Scientist: The target is a porin family protein from Psychroflexus, and the binder is a nanobody. What makes this site chemically difficult?

Colleague: It is mixed. Strands supply most of the surface, with loops around them. Acidic side chains sit close to aromatic and aliphatic ones, with neutral polar groups in between. A binder has to answer the negative charge, cover the greasy patches and avoid stranding polar groups without partners.

Scientist: Here are the starting sequences, each numbered sequentially along its chain.

Target: MKYTTALVIIFLTFLSPGTIAQEQNSTLEYGAKFGLSISEFKGAENLKSLRSTFTAGLISEYSLTEKYALQLELLYSRQGSTNRGNEQGSYFEDSVNLNYFNLPILGKYYINKGLAFELGPQFGYLVNATYESKQAENSNKINVDDDFEKLDMSISAGISYKTDWGFLVGARYSLGLNNINDGFNFESSNLNNAVFQLYFGYLIK

Starting nanobody: QVQLQESGGGLVQPGGSLRLSCAASGTNFKNNRLGWYRQAPGKERELVASINFYDFPFYAESVEGRFTISRDNVKNTLYLQMNSLKPEDTAMYYCRDENRKSWGQGTQVTVSS

Folding the sequences together gives this model.
């Protein structure tokens, strides 16, 4: 895909090693990230429970000044929402699982040497979607890709701490800006992703 | 404001069949979790069958294989097809919209020889 190729090229550019640039004071760092997420849909009356998920992928950070940096990430992210309840002793759990490749493009502002605010857009591409229904001993799972838009556009904001030796920890909230509902199977016509993430990672120079 | 109306009950011999319907006014059933409940004389109301927003059914053990829940979103109607009826299926049957927590008025099903 043309967009996939462009994203890879942009990310690989950010990951270019600065080994020769050691004499030129390299400002590029790169590494990996893992996050635990709590996700939901805004606008889904019948899917109101939070869903615990995860995200993982590659990150890069380019320092522009001592206080400002640009961070590009390529993440695999599991998101979605759940509905839980009890029908007179018969517990049920209905989950919508959405898997995305996400590309956050974040500005970072370092308050001090380690602590930073982050803010920027996030673009997501839906890899697949499934619906899983569990009640008592019954369990069913189906593909529901056709009910959701492929593209998710979000705004992300958060705070992070990076140590001198490259360990990164942070919290991020991402709020979808576009309606991802592309089907007839939800009570609400408007659905937006909402994801809170606690993450850690490691960056090398 | 939400009104649910059951129909299709009646008297039937053991082994017979009935089809219950639940029509809604003032609301839309689409994407709602819906259920059929029943209450026999002197007993508590119990879940018989439910259907979720992707139409996956759940059945109580006592009726599995004999009853089928379904819905028609065009007619805004929930159905319960009851086959191979037994005397112990005798009860007042109610439909419920679980998302709106609303009940119908009930329809009597009596299975007697």
């Amino acid at each position: 895909m043309k967009y996939t190729t462009a994203l890879v090229i942009i990310f690989l550019t950010f990951l270019s090693p600065g080994t020769i640039a050691q004499e030129q004071n390299s400002t590029l760092e790169y590494g990996a990230k893992f996050g635990l997420s709590i996700s939901e849909f805004k606008g889904a009356e019948n899917l109101k429970s939070l869903r615990s998920t995860f995200t993982a992928g590659l990150i890069s950070e380019y320092s522009l000044t001592e206080k400002y940096a640009l961070q590009l990430e390529l993440l695999y992210s599991r998101q979605g929402s759940t509905n839980r309840g009890n029908e007179q002793g018969s517990y049920f759990e209905d989950s919508v699982n959405l898997n995305y490749f996400n590309l956050p493009i974040l500005g970072k502002y370092y308050i001090n040497k380690g602590l930073a605010f982050e803010l920027g857009p996030q673009f997501g591409y839906l890899v697949n979607a499934t619906y899983e229904s569990k009640q008592a001993e019954n369990s069913n799972k189906i593909n529901v890709d056709d009910d959701f838009e492929k593209l998710d556009m979000s705004i992300s904001a958060g705070i992070s701490y990076k140590t001198d030796w490259g360990f990164l920890v942070g919290a991020r909230y991402s709020l979808g800006l576009n309606n991802i509902n592309d089907g007839f199977n939800f009570e609400s016509s408007n659905l937006n992703n909402a994801v809170f993430q606690l993450y850690f990672g490691y960056l090398i120079k | 404001q939400v009104q649910l109306q059951e129909s299709g009950g009646g008297l039937v011999q053991p082994g017979g069949s009935l089809r219950l319907s639940c029509a809604a006014s003032g609301t839309n059933f689409k994407n709602n979790r819906l259920g059929w409940y029943r209450q026999a004389p002197g007993k508590e109301r119990e879940l018989v069958a439910s259907i979720n927003f992707y139409d996956f059914p759940f059945y109580a053990e006592s009726v599995e294989g004999r009853f089928t829940i379904s819905r028609d979103n065009v007619k805004n109607t929930l159905y319960l097809q009851m086959n191979s009826l037994k005397p112990e299926d005798t009860a007042m049957y109610y439909c419920r919209d679980e998302n709106r927590k609303s009940w119908g008025q009930g329809t009597q099903v009596t299975v007697s020889s």

Colleague: One caution: the structures are models, and every change in binding is judged by a structure prediction model's confidence in the interface, not by a laboratory measurement. Whether any of these designs really binds is unknown.

Scientist: The starting design is the first reference. I'd welcome your opinion on whether Glu98→Arg, in CDR3, pushes predicted affinity up or down.

Colleague: Down, by a large margin in the prediction, so the reference stays. Binder Glu98 lies against target Glu87, a pairing of like charges, so arginine looks attractive on paper. Yet the model finds no dependable placement for Arg98. With no contacts to read, the reason stays open.

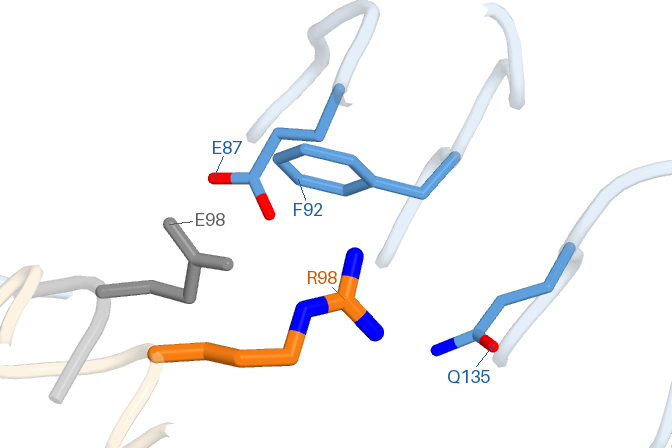
Glu98→Arg in close-up, with the old side chain gray, the new one orange and target residues Glu87, Phe92 and Gln135 blue. Here and below, any dashes link polar atoms that lie close in one sampled model; the text follows the consensus of the predictions, so the two can differ.

Scientist: Rate Ser50→Thr, in CDR2, as positive, negative or null for predicted affinity.

Colleague: Null, most likely, and the reference is kept. Ser50 hydrogen-bonds to target Glu87. Thr50 rests against Glu87 instead and hydrogen-bonds to target Gln135. Threonine keeps a hydroxyl, which probably lets one polar contact stand in for the other.

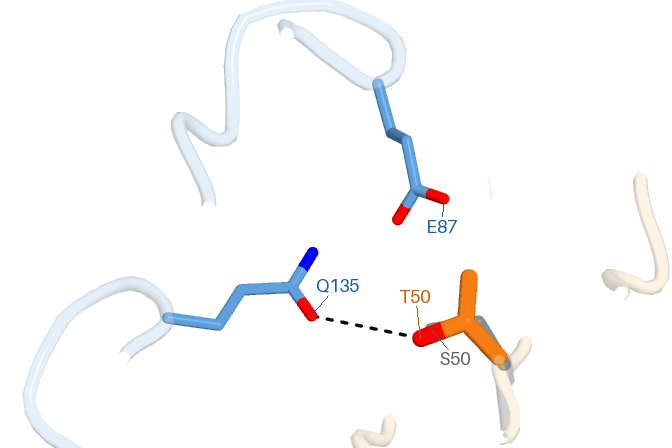
Ser50→Thr in close-up, with target residues Glu87 and Gln135.

Scientist: Is predicted binding gained or reduced with Phe56→Leu, also in CDR2?

Colleague: Neither; the prediction is about unchanged, and the reference stays. Phe56 covers target Tyr131, Ser133, Asn140 and Ile142, whereas Leu56 keeps only Tyr131 and Asn140. Elsewhere, binder Asn52 loses its hydrogen bond to Tyr131, while Asn31 gains contact with target Phe184. Leucine is smaller but still hydrophobic, which may be enough here.

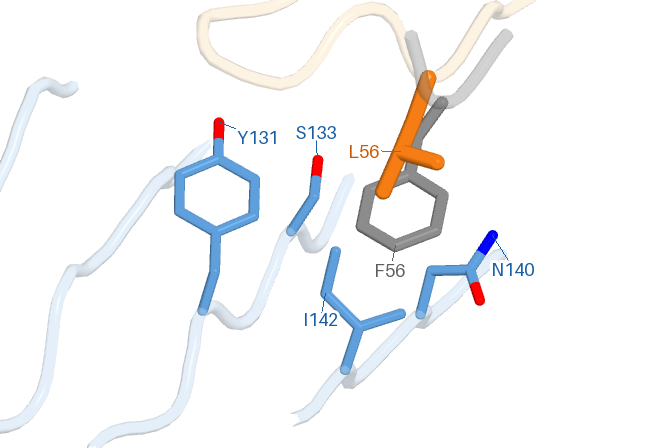
Phe56→Leu in close-up, with target residues Tyr131, Ser133, Asn140 and Ile142.

Scientist: What about Asn52→Ala in CDR2: does it push predicted affinity up or down?

Colleague: Up, and by a lot in the prediction, so this variant becomes the reference. That is surprising on contacts alone. Asn52 hydrogen-bonds to target Tyr131 and Ser133, and Ala52 only grazes those two and Asp94. Binder Arg33 picks up a hydrogen bond to Ser133 but loses its salt bridge with Glu87, and Ser50 loses its hydrogen bond to Glu87. One inference is that a small nonpolar side chain has no polar group to satisfy at the interface. The contacts don't account for so large a gain.

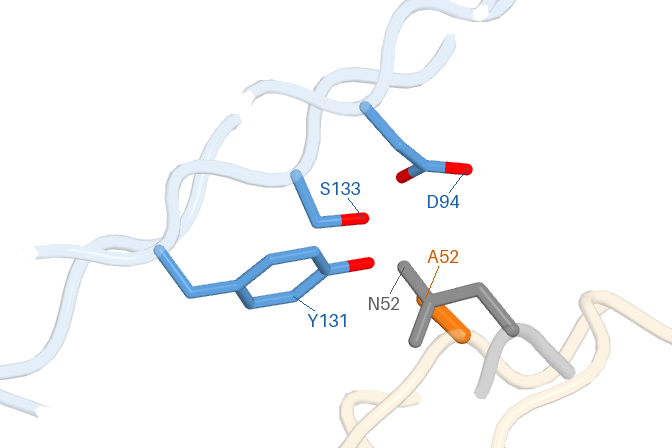
Asn52→Ala in close-up, with target residues Asp94, Tyr131 and Ser133.

Scientist: With Ala52 in place, rate Asn31→Leu, in CDR1, as positive, negative or null.

Colleague: Negative, most likely, so the reference holds. The Asn31 side chain hydrogen-bonds to the backbone of target Asn185. Leu31 cannot do that; it lies against Asn46, Asn185 and Glu187, and binder Asn99 loses its contact with Asn46. The likely cost is a hydrogen bond exchanged for greasy contact with mostly polar neighbors.

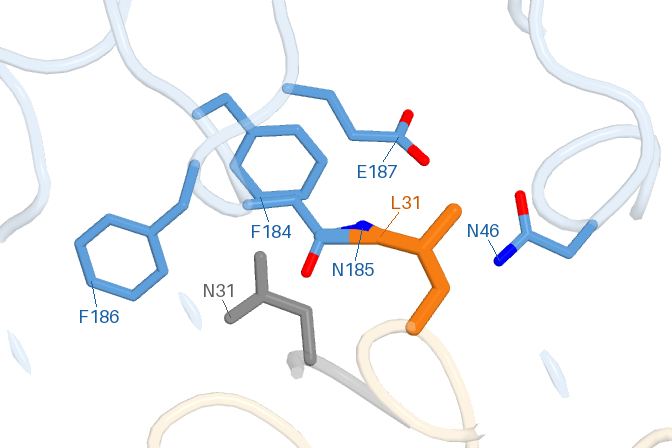
Asn31→Leu in close-up, with target residues Asn46, Phe184, Asn185, Phe186 and Glu187.

Scientist: Is predicted binding gained or reduced with Phe53→Ala in CDR2?

Colleague: Gained, plainly, in the prediction. The reference now carries both Ala52 and Ala53. Phe53 touches target Tyr131 and Phe184, and its backbone hydrogen-bonds to Tyr131. Ala53 gives up Phe184 but keeps the backbone bond and some contact with Tyr131. Meanwhile Arg33 recovers its salt bridge with Glu87, and Ser50 its hydrogen bond to the same residue. Perhaps the bulky ring is simply not needed here, and a smaller residue lets the neighbors settle better.

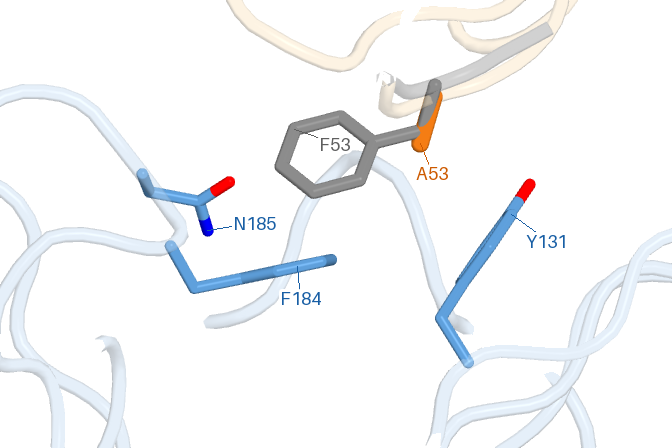
Phe53→Ala in close-up, with target residues Tyr131, Phe184 and Asn185.

Scientist: Next is Arg33→Asn in CDR1. Does predicted affinity go up or down?

Colleague: Down, sharply, in the prediction; the reference is unchanged. Arg33 forms salt bridges with target Glu87 and Asp94, hydrogen-bonds to Ser133 and Gln135, and lies against Phe92. Asn33 keeps Phe92 and a hydrogen bond to Asp94. Ser50 also loses its bond to Glu87. Asparagine is shorter and uncharged, so the two acids probably go without their positive partner.

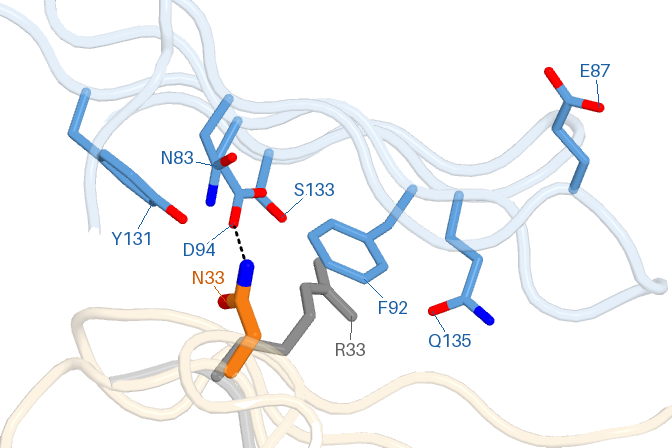
Arg33→Asn in close-up, with target residues Asn83, Glu87, Phe92, Asp94, Tyr131, Ser133 and Gln135.

Scientist: Rate Phe56→Thr, now against the current reference.

Colleague: Negative, most likely, and it is not carried forward. Phe56 covers target Tyr131, Asn140 and Ile142. Thr56 keeps only Asn140, adding a hydrogen bond to it. Arg33 also loses its salt bridge with Glu87. A small polar side chain probably can't replace the hydrophobic cover over Tyr131 and Ile142.

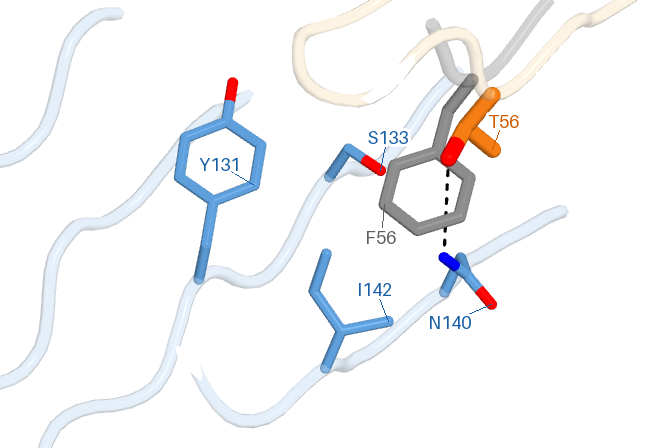
Phe56→Thr in close-up, with target residues Tyr131, Ser133, Asn140 and Ile142.

Scientist: Is predicted binding gained or reduced with Phe58→Tyr, at the far end of CDR2?

Colleague: Neither; the model rates the two about equal, so the reference remains. Phe58 lies against target Gln135 and Ala136, and Tyr58 does the same. The aromatic ring is retained, and the added hydroxyl finds no new partner, which fits a flat result.

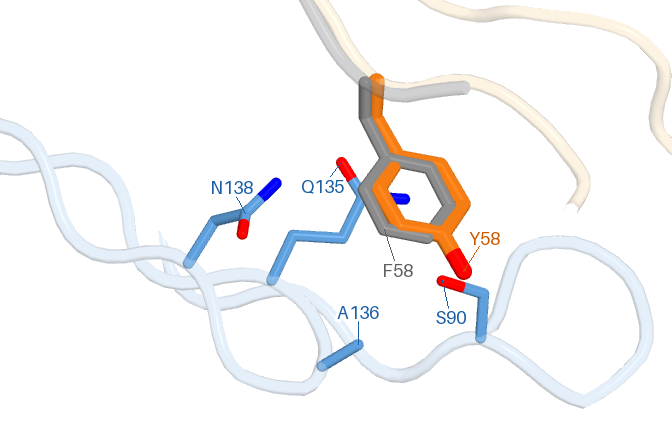
Phe58→Tyr in close-up, with target residues Ser90, Gln135, Ala136 and Asn138.

Scientist: And Tyr54→Leu in CDR2, up or down in predicted affinity?

Colleague: Down, in the prediction, and the reference stays. Tyr54 reaches target Tyr131, Ile142, Val144 and Phe184, and hydrogen-bonds to Asp147. Leu54 keeps only Ile142. The whole binder also shifts in the model, and Arg33 loses its salt bridge with Glu87. Leucine has neither the ring nor the hydroxyl, a plausible reason for the loss, though the shift blurs the comparison.

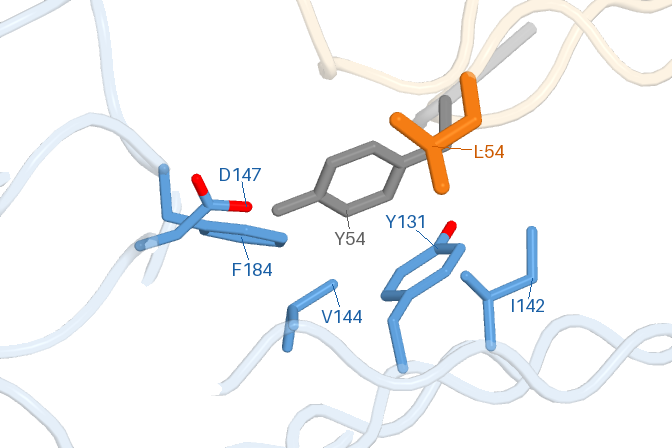
Tyr54→Leu in close-up, with target residues Tyr131, Ile142, Val144, Asp147 and Phe184.

Scientist: Back to CDR1: rate Arg33→Ser as positive, negative or null.

Colleague: Negative, most likely, and strongly so; the reference is kept. Of Arg33's contacts, Ser33 retains only a hydrogen bond to target Asp94. The pose shifts, and binder Arg96 forms a salt bridge with Glu87, but the model gives that little credit. Serine is probably too short, and it lacks the charge.

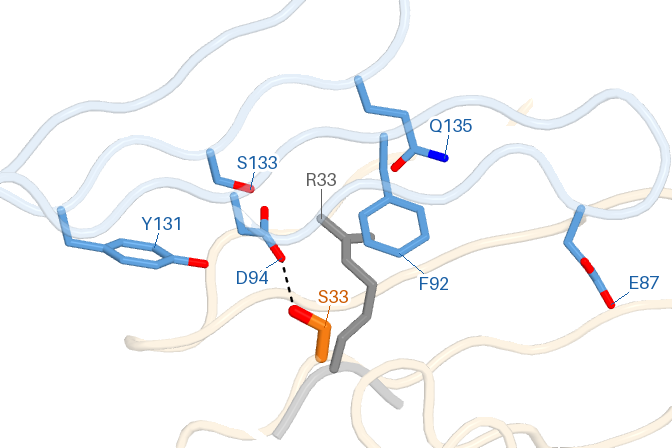
Arg33→Ser in close-up, with target residues Glu87, Phe92, Asp94, Tyr131, Ser133 and Gln135.

Scientist: Is predicted binding gained or reduced with Phe56→Trp?

Colleague: Reduced, according to the prediction, so it is set aside. Trp56 leaves target Tyr131 and Ile142 and lies against Ser133, Asn138, Ser139 and Asn140. Ala53 also loses its backbone hydrogen bond to Tyr131. Tryptophan is probably too large for the place phenylalanine occupies, and it ends up among polar residues.

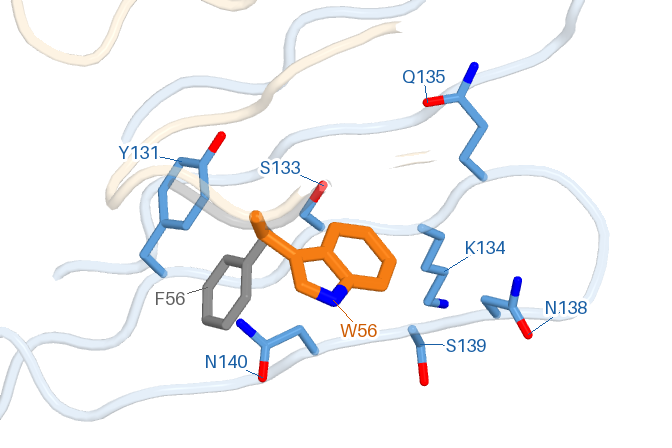
Phe56→Trp in close-up, with target residues Tyr131, Ser133, Lys134, Gln135, Asn138, Ser139 and Asn140.

Scientist: Does Arg33→Leu push predicted affinity up or down?

Colleague: Down, again by a large margin in the prediction, with no change of reference. Leu33 touches target Phe92 and Asp94 but forms no salt bridge or hydrogen bond. Arg96 again pairs with Glu87, without rescuing the score. Leucine has bulk but no charge, so greasy contact alone seems insufficient beside two acids.

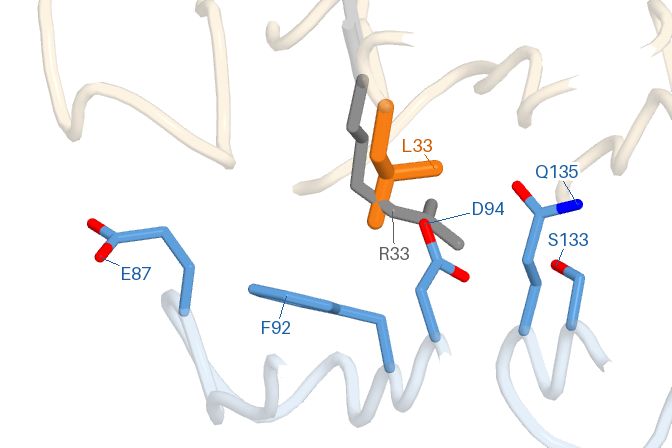
Arg33→Leu in close-up, with target residues Glu87, Phe92, Asp94, Ser133 and Gln135.

Scientist: Rate Tyr54→Arg, given that target Asp147 is nearby.

Colleague: Negative, most likely; the reference stands. Arg54 does form a salt bridge with Asp147, but it keeps only Ile142 from the hydrophobic set, losing Tyr131, Val144 and Phe184. The pose shifts here too, and Arg33 loses its salt bridge with Glu87. The new charge pair probably doesn't repay the lost aromatic contact.

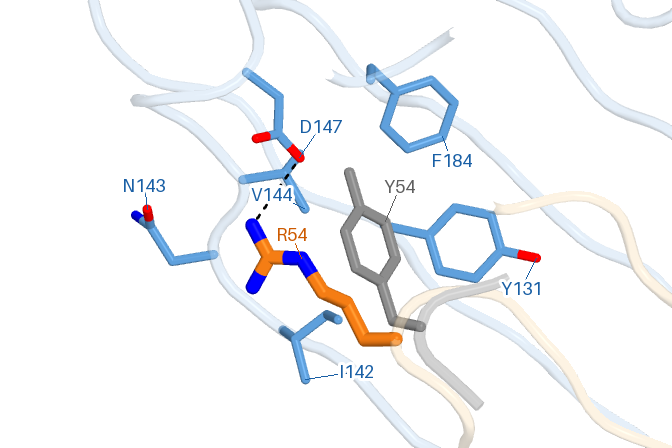
Tyr54→Arg in close-up, with target residues Tyr131, Ile142, Asn143, Val144, Asp147 and Phe184.

Scientist: Is predicted binding gained or reduced with Ala52→Gly?

Colleague: Reduced, and heavily, in the prediction, so Ala52 is retained. Its slight touches on target Asp94, Tyr131 and Ser133 disappear, while Asn31 gains contact with Phe184. Those losses look too small to explain the drop. Glycine's extra backbone flexibility may contribute, but the contacts can't show it.

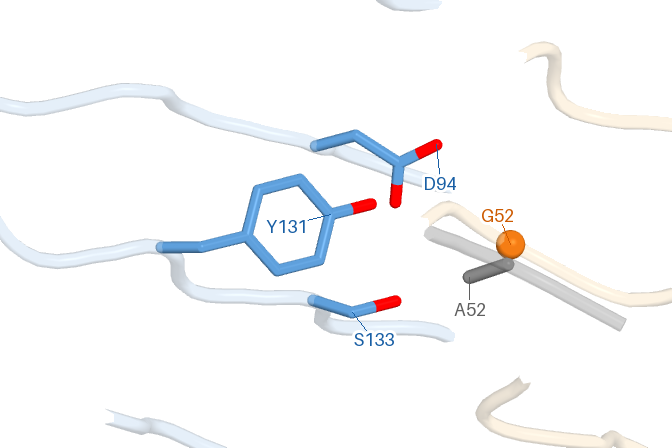
Ala52→Gly in close-up, with target residues Asp94, Tyr131 and Ser133.

Scientist: So which design finishes as the best?

Colleague: The reference with Asn52→Ala and Phe53→Ala, predicted to be far better than the start.

Final nanobody: QVQLQESGGGLVQPGGSLRLSCAASGTNFKNNRLGWYRQAPGKERELVASIAAYDFPFYAESVEGRFTISRDNVKNTLYLQMNSLKPEDTAMYYCRDENRKSWGQGTQVTVSS

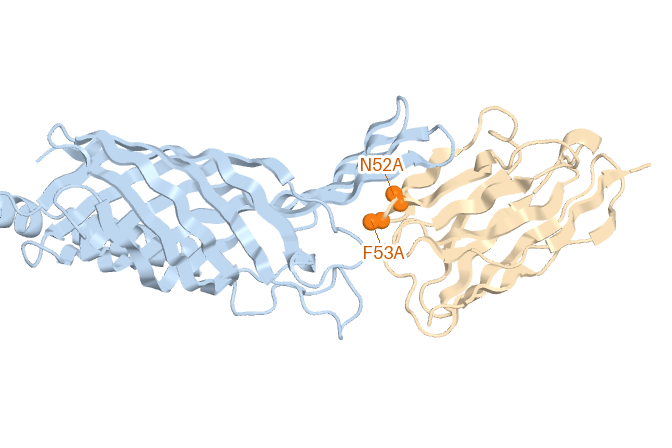
The whole final complex, with the target pale blue, the binder pale orange and the side chains that differ from the start shown as orange spheres.

Scientist: What does this target want from a binder?

Colleague: The predictions favor a long, positively charged side chain at position 33, facing target Glu87 and Asp94. Asparagine, serine and leucine all fare far worse than arginine there; lysine is untested. Position 54 favors tyrosine, which combines aromatic cover with a hydrogen bond to Asp147. Leucine and arginine each lose part of that, though both also shift the pose.

Position 56 wants a hydrophobic side chain of moderate size over Tyr131. Threonine and tryptophan look worse than phenylalanine, while leucine looks equal, though only in the original background. Position 52 favors alanine over both asparagine and glycine, for reasons the contacts leave unclear, and position 53 favors alanine over phenylalanine.

Asparagine suits position 31 better than leucine, on a single comparison. Positions 50 and 58 tolerate the close relatives tried, threonine and tyrosine. At 98, keep glutamate rather than arginine, even though it sits near Glu87.

What to avoid, then, is removing the charge at 33, trading away the aromatic ring at 54, or putting a small polar or oversized side chain at 56. And don't judge a replacement by counting its own contacts: Asn52→Ala gives up hydrogen bonds and is still predicted to be much better.